# Substitutions in a minibinder against an ABM domain-containing protein

The target was an ABM domain-containing protein from a Chloroflexota bacterium.

Target sequence: MIVRALRLRVARPRVATFNALMRRQLALMREQPGLIYVRLARRILGDGGEEAILFEEWADADSLYAWVGPRLTEPRLVAGARELTEEIAVAHYEMLPEEGERDDAVDDQLPADVATPEFEGRAPGG

Starting binder sequence: MSEEDFERLLALIIAIGASGAPSAQEFKKGIEKLIKENPEFAGFIEIDVDDEDDTAVLYIYDEPQ

This is the structural model for those sequences.
Amino acid sequence: MIVRALRLRVARPRVATFNALMRRQLALMREQPGLIYVRLARRILGDGGEEAILFEEWADADSLYAWVGPRLTEPRLVAGARELTEEIAVAHYEMLPEEGERDDAVDDQLPADVATPEFEGRAPGG
Amino acid sequence: MSEEDFERLLALIIAIGASGAPSAQEFKKGIEKLIKENPEFAGFIEIDVDDEDDTAVLYIYDEPQ
């Protein structure tokens, strides 16, 4: 299973319109073959802007490619939503098949954390 | 909350769906468990579930509510 997360920065004047479009985004995506679930988190910032996080869990890579096309780092959003954002970052997490027992009492040392690939959210093709 | 705490929260939220296709209500229960296990997030998170559309939206605040 693959988790895809879009992090979207939205300035205060655009928040209401953006979130209305995100409701449409959620409704559209629920019908997409191979999508396990989609959820939205809205981080409410002190200045009234938001950082939205769109969580998508996909059954396999083929279903994800069918949704987003050949460039996984490209966001796929309902019309008008992308233009309302100041920044977009796309990250993918491959869920391991074995249980994530945190009690793996440190073998020789603590493992390095590599769960988050880096992206440049301002330019396509990052 | 701090950016470090926010990043940790995101990782915990991502882990909630790892074992299946949770309904919006099941996702809500996952968030409630997350808060119980990580009480430092209490007051910073709300979840709104629309049963008619099976939709869940998280709200995450910079200051406790």
């Amino acid at each position: 299973m693959i988790v895809r997360a879009l992090r979207l920065r939205v300035a205060r004047p655009r928040v209401a319109t953006f979130n209305a479009l995100m409701r449409r985004q959620l409704a559209l995506m629920r019908e997409q073959p191979g999508l396990i679930y989609v959820r939205l988190a809205r981080r409410i910032l002190g200045d009234g802007g938001e950082e939205a996080i769109l969580f998508e869990e996909w059954a396999d890579a083929d279903s994800l490619y069918a949704w987003v096309g050949p460039r996984l780092t490209e966001p796929r959003l309902v019309a008008g939503a992308r233009e309302l954002t100041e920044e977009i970052a796309v990250a993918h997490y491959e869920m391991l098949p074995e249980e994530g027992e945190r009690d793996d009492a440190v073998d020789d040392q603590l493992p390095a954390d590599v769960a988050t690939p880096e992206f440049e959210g301002r330019a396509p093709g990052g | 909350m701090s950016e470090e705490d926010f990043e940790r929260l995101l990782a915990l939220i991502i882990a909630i769906g790892a074992s299946g296709a949770p309904s919006a209500q099941e996702f809500k229960k996952g968030i409630e468990k997350l808060i119980k296990e990580n009480p430092e997030f209490a007051g910073f998170i709300e979840i709104d579930v629309d049963d008619e559309d099976d939709t869940a939206v998280l709200y995450i605040y910079d200051e406790p509510q």

All structures and binding outcomes here were predicted by computer, not measured.

1. A21I/F27L was predicted to diminish binding sharply. In the starting binder, loop residue Ala21 had grazed target Ile36, while Phe27 in helix 2 had rested against target Arg39. The variant could not be placed reliably on the target. Crowding in the loop or loss of the aromatic face beside the arginine might have been responsible. The starting design remained the incumbent, the best so far and the basis for the next step.

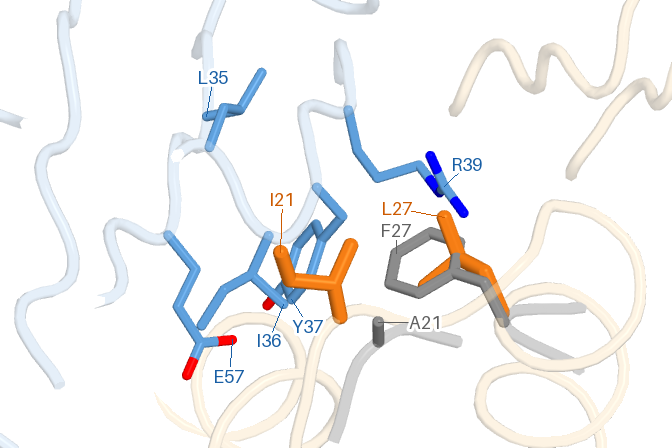
A21I/F27L laid onto the earlier design's pose near target Ile36, Tyr37 and Arg39, with old side chains gray, new ones orange and target residues blue. The close-ups each come from a single predicted structure, whose polar contacts are dashed; the text follows the consensus of the predictions, so the two can differ.

2. With E7R/D54E, predicted affinity decreased. Glu7 in binder helix 1 had formed a salt bridge with target Arg7, whereas the new arginine only brushed target Pro111 and Glu118. Binder Leu10 also lost its packing against target Arg7. In strand 2, the new Glu54 gained a backbone hydrogen bond to target Arg30, but the charge reversal probably outweighed it. Neither substitution was kept.

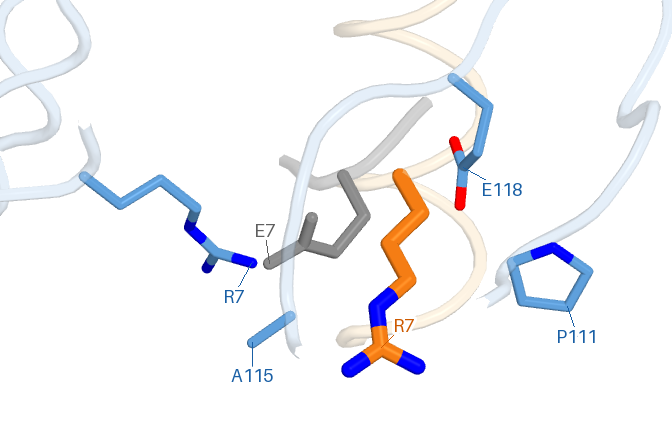
E7R with target Arg7, Pro111 and Glu118.

3. P22I/I60Q was predicted to destabilize the complex severely. Binder loop residue Pro22 had lain against target Tyr37 and made a backbone hydrogen bond to Arg39. Ile60, in binder strand 2, had paired its backbone with target Arg42 and Ile44 while contacting Arg43. No dependable bound arrangement emerged, and this step alone could not show which substitution was at fault.

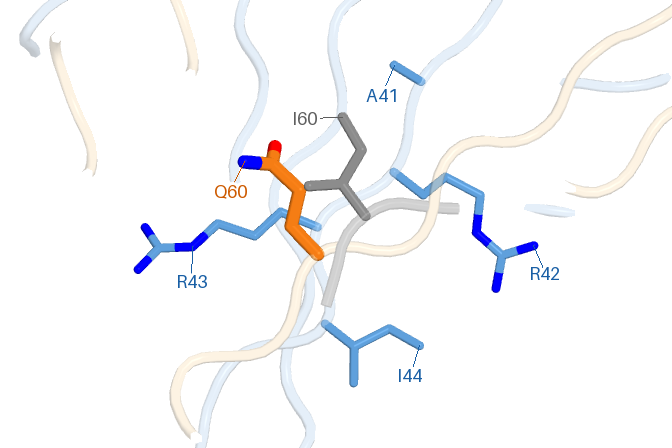
I60Q with target Ala41, Arg42, Arg43 and Ile44.

4. Predicted affinity decreased steeply with F27N/Y61R. Binder Asn27 hydrogen-bonded to target Arg39 in place of the ring's packing, and binder Ser23 lost its backbone hydrogen bond to that arginine. In strand 2, Tyr61 had leaned on target Ile44, which Arg61 scarcely reached. A new polar contact was apparently poor compensation for two aromatic surfaces.

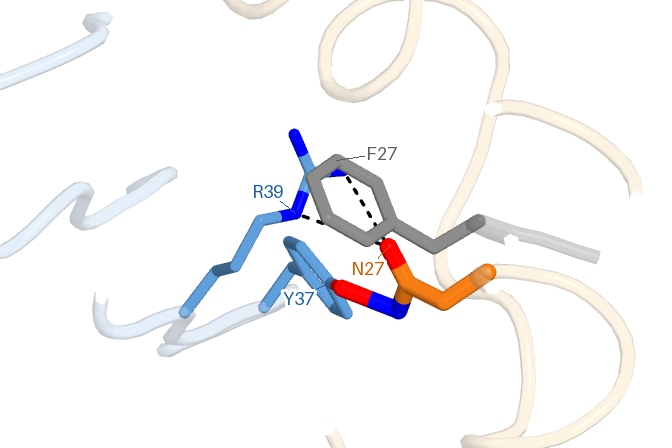
F27N with target Tyr37 and Arg39.

5. A21D/V57A was predicted to diminish binding greatly. It put a charge on the binder loop near target Ile36 and shortened Val57, a strand 2 residue that had contacted target Arg42. Alanine generally favors strands less than valine does, but without a credible model of the complex either substitution could have been the cause.

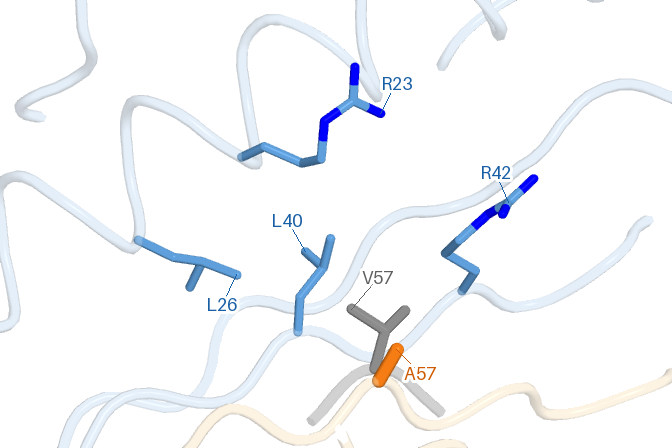
V57A with target Leu26, Leu40 and Arg42.

6. I14F alone decreased predicted affinity. Ile14 in binder helix 1 had sat on a hydrophobic patch formed by target Val3, Phe55 and Tyr93. Phenylalanine kept those partners and added Met95, so the contacts did not explain the loss. The rigid ring may have fitted the patch less well than the branched aliphatic chain.

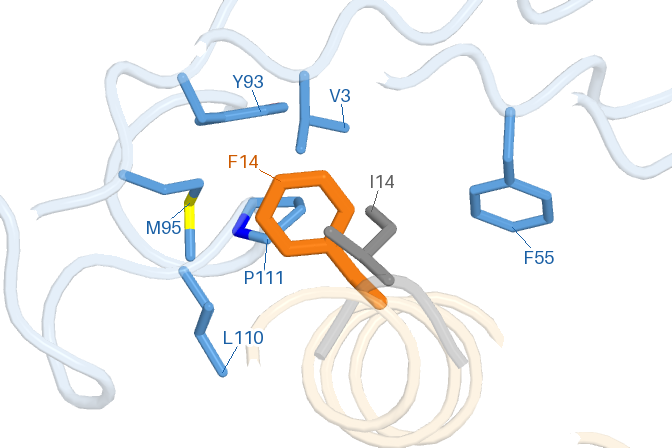
I14F with target Val3, Phe55, Tyr93 and Met95.

7. E3H/I60Q was predicted to destabilize the complex strongly. Glu3 in binder helix 1 had formed a salt bridge with target Arg43, the same residue that binder Ile60 lay against, and the variant had no trustworthy placement. A second failure involving I60Q cast suspicion on a polar side chain at position 60, although loss of the acid could also have mattered.

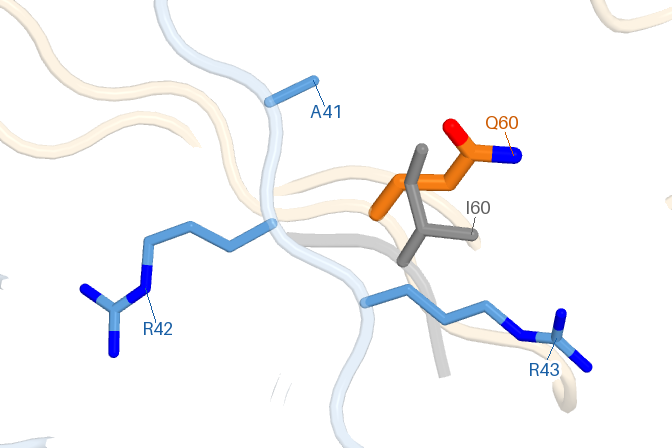
I60Q with target Ala41, Arg42 and Arg43.

8. I14Q/A24I was predicted to diminish binding. Binder Gln14 retained contact with target Phe55 but gave up Val3 and Tyr93, while position 24 in helix 2 only skimmed target Arg39 before and after. The polar amide on a hydrophobic patch was the likelier cause. Together with step 6, this suggested that both shape and hydrophobicity counted at position 14.

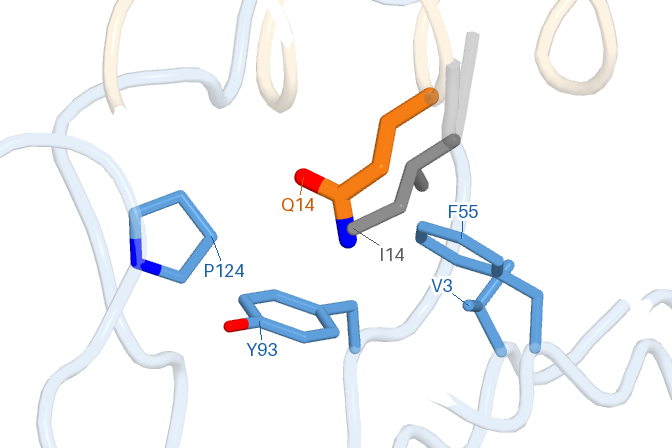
I14Q with target Val3, Phe55 and Tyr93.

9. A21S/L58Q brought a large decrease in predicted affinity. Leu58 in binder strand 2 had paired its backbone with target Leu40 and Arg42 and nestled against Ala41. Glutamine could in principle make the same backbone bonds, but might have weakened their nonpolar support. No reliable complex was obtained, and as in steps 1 and 5, Ala21 had also been replaced, so the cause stayed unresolved.

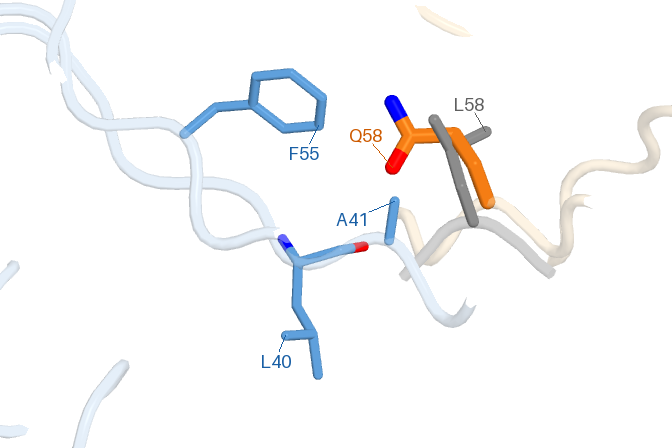
L58Q with target Leu40, Ala41 and Phe55.

10. P22I/V57T left predicted affinity essentially unchanged. Binder Ile22 kept the backbone hydrogen bond to target Arg39 and shifted its packing from Tyr37 to Ile36. Binder Thr57, branched like valine, made only glancing contact with target Leu40 and Arg42. This tolerance pointed further toward I60Q as the trouble in step 3. The starting design was still the incumbent.

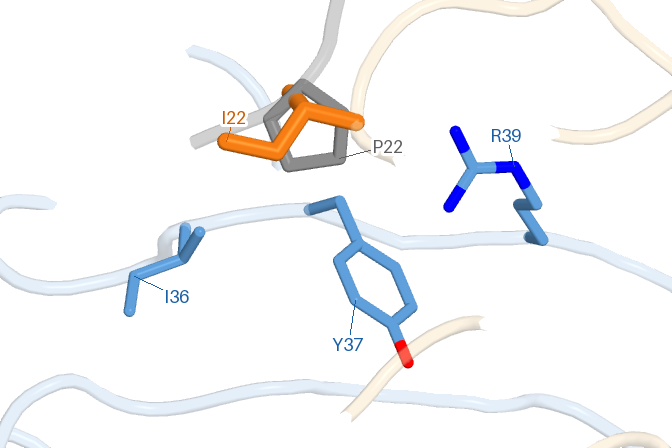
P22I with target Ile36, Tyr37 and Arg39.

11. T55E was predicted to boost binding, and the variant became the incumbent. Thr55 in binder strand 2 had made marginal contact with target Leu26 and Arg30. Glutamate lay just as loosely beside target Arg30 and Arg39, but its negative charge plausibly suited those arginines. Elsewhere, binder Glu3 gained a salt bridge with target Arg7, which may have contributed.

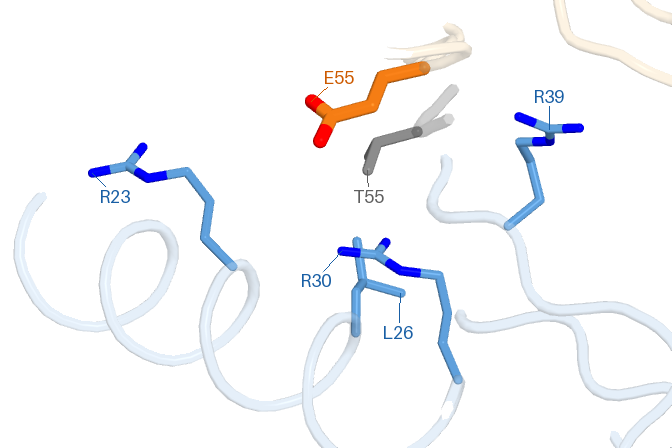
T55E with target Arg23, Leu26, Arg30 and Arg39.

12. Adding D5R/G17L increased predicted affinity greatly, and both helix 1 substitutions were carried forward. In the incumbent, Gly17 had hardly engaged target Tyr37 and Glu57. Leucine packed against target Tyr37 and Phe55 and made a backbone hydrogen bond to Tyr37. Binder Ala18 now met target Met95, and binder Asp54 gained a salt bridge and a backbone hydrogen bond with target Arg39, though the early part of helix 1 lost some contacts with target Arg7 and Ile53. Position 5 had no persistent target contact in either form, so filling the space beside the aromatic rings was the likelier benefit, but G17L was not tested alone.

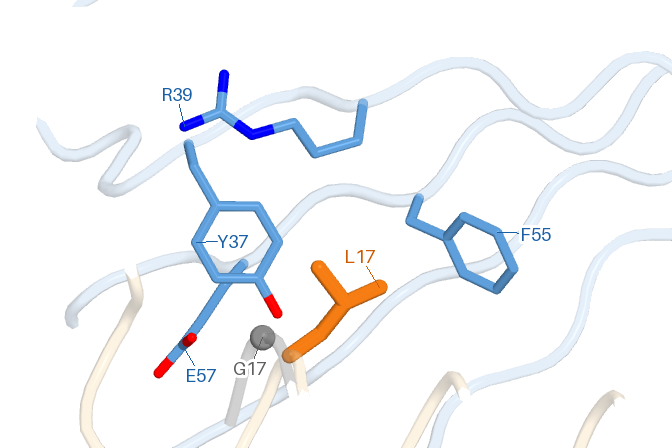
G17L with target Tyr37, Arg39, Phe55 and Glu57.

13. F6D/F27V was predicted to destabilize the complex drastically and was discarded. Phe6 in binder helix 1 had covered target Arg43 and Ile53, and binder Phe27 had lain along target Arg39. The variant found no convincing binding position. Although an acid might seem a natural partner for arginine, these sites probably needed broad nonpolar surfaces, which neither aspartate nor the small valine offered.

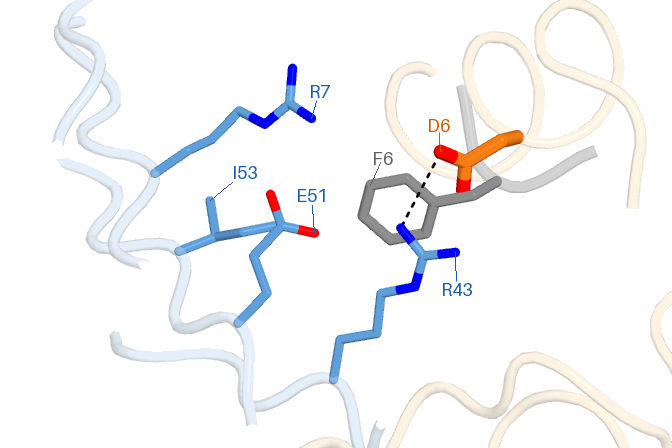
F6D with target Arg7, Arg43, Glu51 and Ile53.

14. A18L/P22R was predicted to stabilize the complex and gave a new incumbent. Where Ala18 in binder helix 1 had reached only target Met95, leucine also engaged Val3, Tyr93 and Glu94. In the binder loop, Arg22 preserved the backbone hydrogen bond to target Arg39, stretched along Ile36 and Tyr37, and formed a salt bridge with Glu57. Binder Leu10 and Leu17 gained packing against target Arg7 and Val3, respectively. Wider hydrophobic coverage, the new charge pair or both presumably outweighed two other changes: binder Val57 lost its packing with target Arg42, and binder Glu3 came close to the like-charged target Glu51.

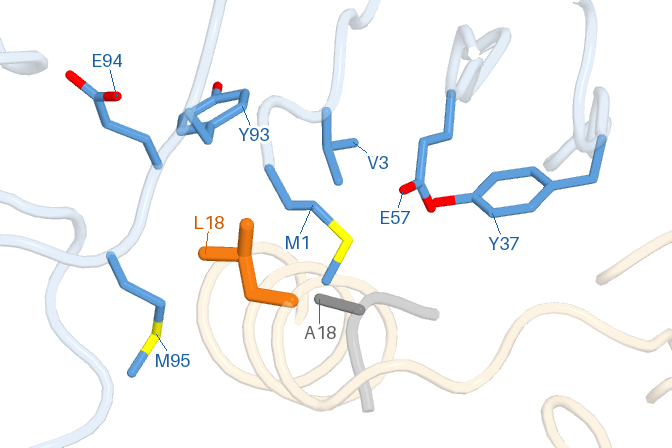
A18L with target Val3, Tyr93, Glu94 and Met95.

15. Predicted affinity decreased with L17V/E55D, which was not retained. Binder Val17 still contacted target Val3 and Phe55 but exchanged Tyr37 for Arg39. Binder Asp55 kept the salt bridge that Glu55 had by then formed with target Arg30, but not the accompanying packing. Binder Arg22 lost its packing with target Tyr37 and its backbone bond to Arg39, although new backbone hydrogen bonds appeared nearby. Each side chain had been shortened by one carbon, suggesting that reach mattered at one or both sites.

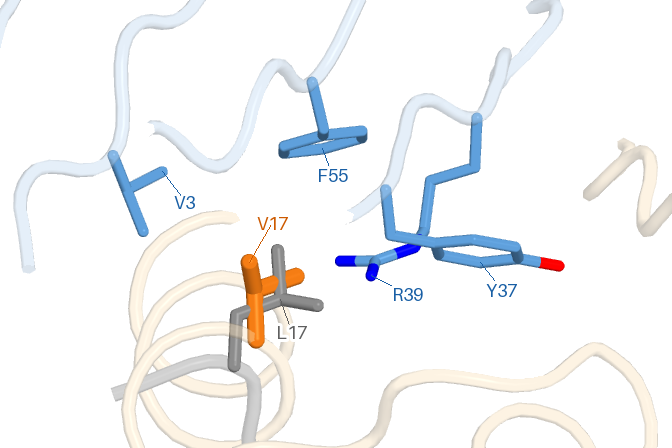
L17V with target Val3, Tyr37, Arg39 and Phe55.

16. E63D made no appreciable difference to predicted binding, and the incumbent stood. Either acid in this loop near the binder's C-terminus merely skirted target Gly46. With the charge conserved and so little contact involved, side-chain length probably had little to affect.

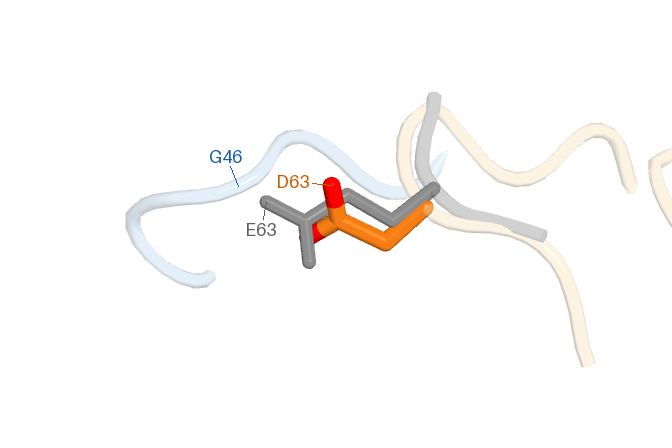
E63D with target Gly46.

17. E3I/Y61Q was predicted to diminish binding severely and was rejected. Isoleucine at binder position 3 escaped the like charge of target Glu51, but forfeited the salt bridge with Arg43 and made no lasting target contact. Binder Gln61 still lay against target Ile44, and binder Val57 regained target Arg42. The missing salt bridge was the most visible explanation, yet Tyr61 had also been replaced in step 4, so its ring might have mattered too.

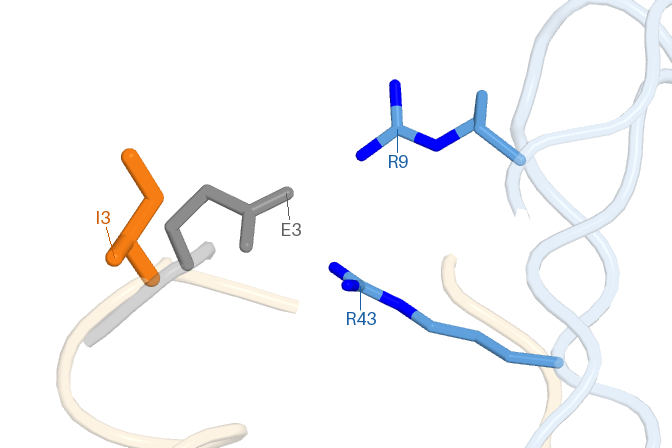
E3I with target Arg9 and Arg43.

The best design overall was the incumbent from step 14, carrying D5R/G17L/A18L/P22R/T55E. Its predicted affinity was far higher than that of the starting design, and its interface was modelled with confidence.

Final binder sequence: MSEERFERLLALIIAILLSGARSAQEFKKGIEKLIKENPEFAGFIEIDVDDEDDEAVLYIYDEPQ

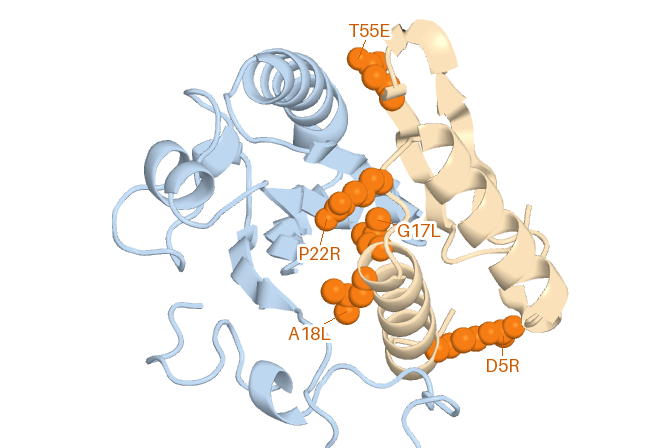
The whole final complex, with the target pale blue, the binder pale orange and the side chains that differ from the start as orange spheres.

The predictions favored a binder whose first helix laid a hydrophobic face across the target's strands. Binder Phe6 covered target Arg43 and Ile53, while binder Leu10, Ile13, Ile14 and Leu17 gathered around target Phe55. Isoleucine suited position 14 better than phenylalanine and probably glutamine. Leucines at 17 and 18, each introduced alongside another substitution, extended the face over target Tyr37, Val3 and Met95. A second anchor came from backbone pairing of binder Leu58 and Ile60 with the target strand from Leu40 to Ile44, where nonpolar side chains appeared preferable. Aromatic rings seemed best at binder positions 27 and 61.

Around this core, the predictions favored complementary charges: binder Glu3 and Asp62 for target Arg43, binder Glu7 for target Arg7, binder Asp54 for target Arg39, binder Glu55 for target Arg30, and binder Arg22 for target Glu57. The changes to avoid, inferred mostly from paired substitutions, were removing the binder's acids at 3 and 7, making its packing residues polar, shortening Leu17 and Glu55 together, and replacing Ala21 or Phe27.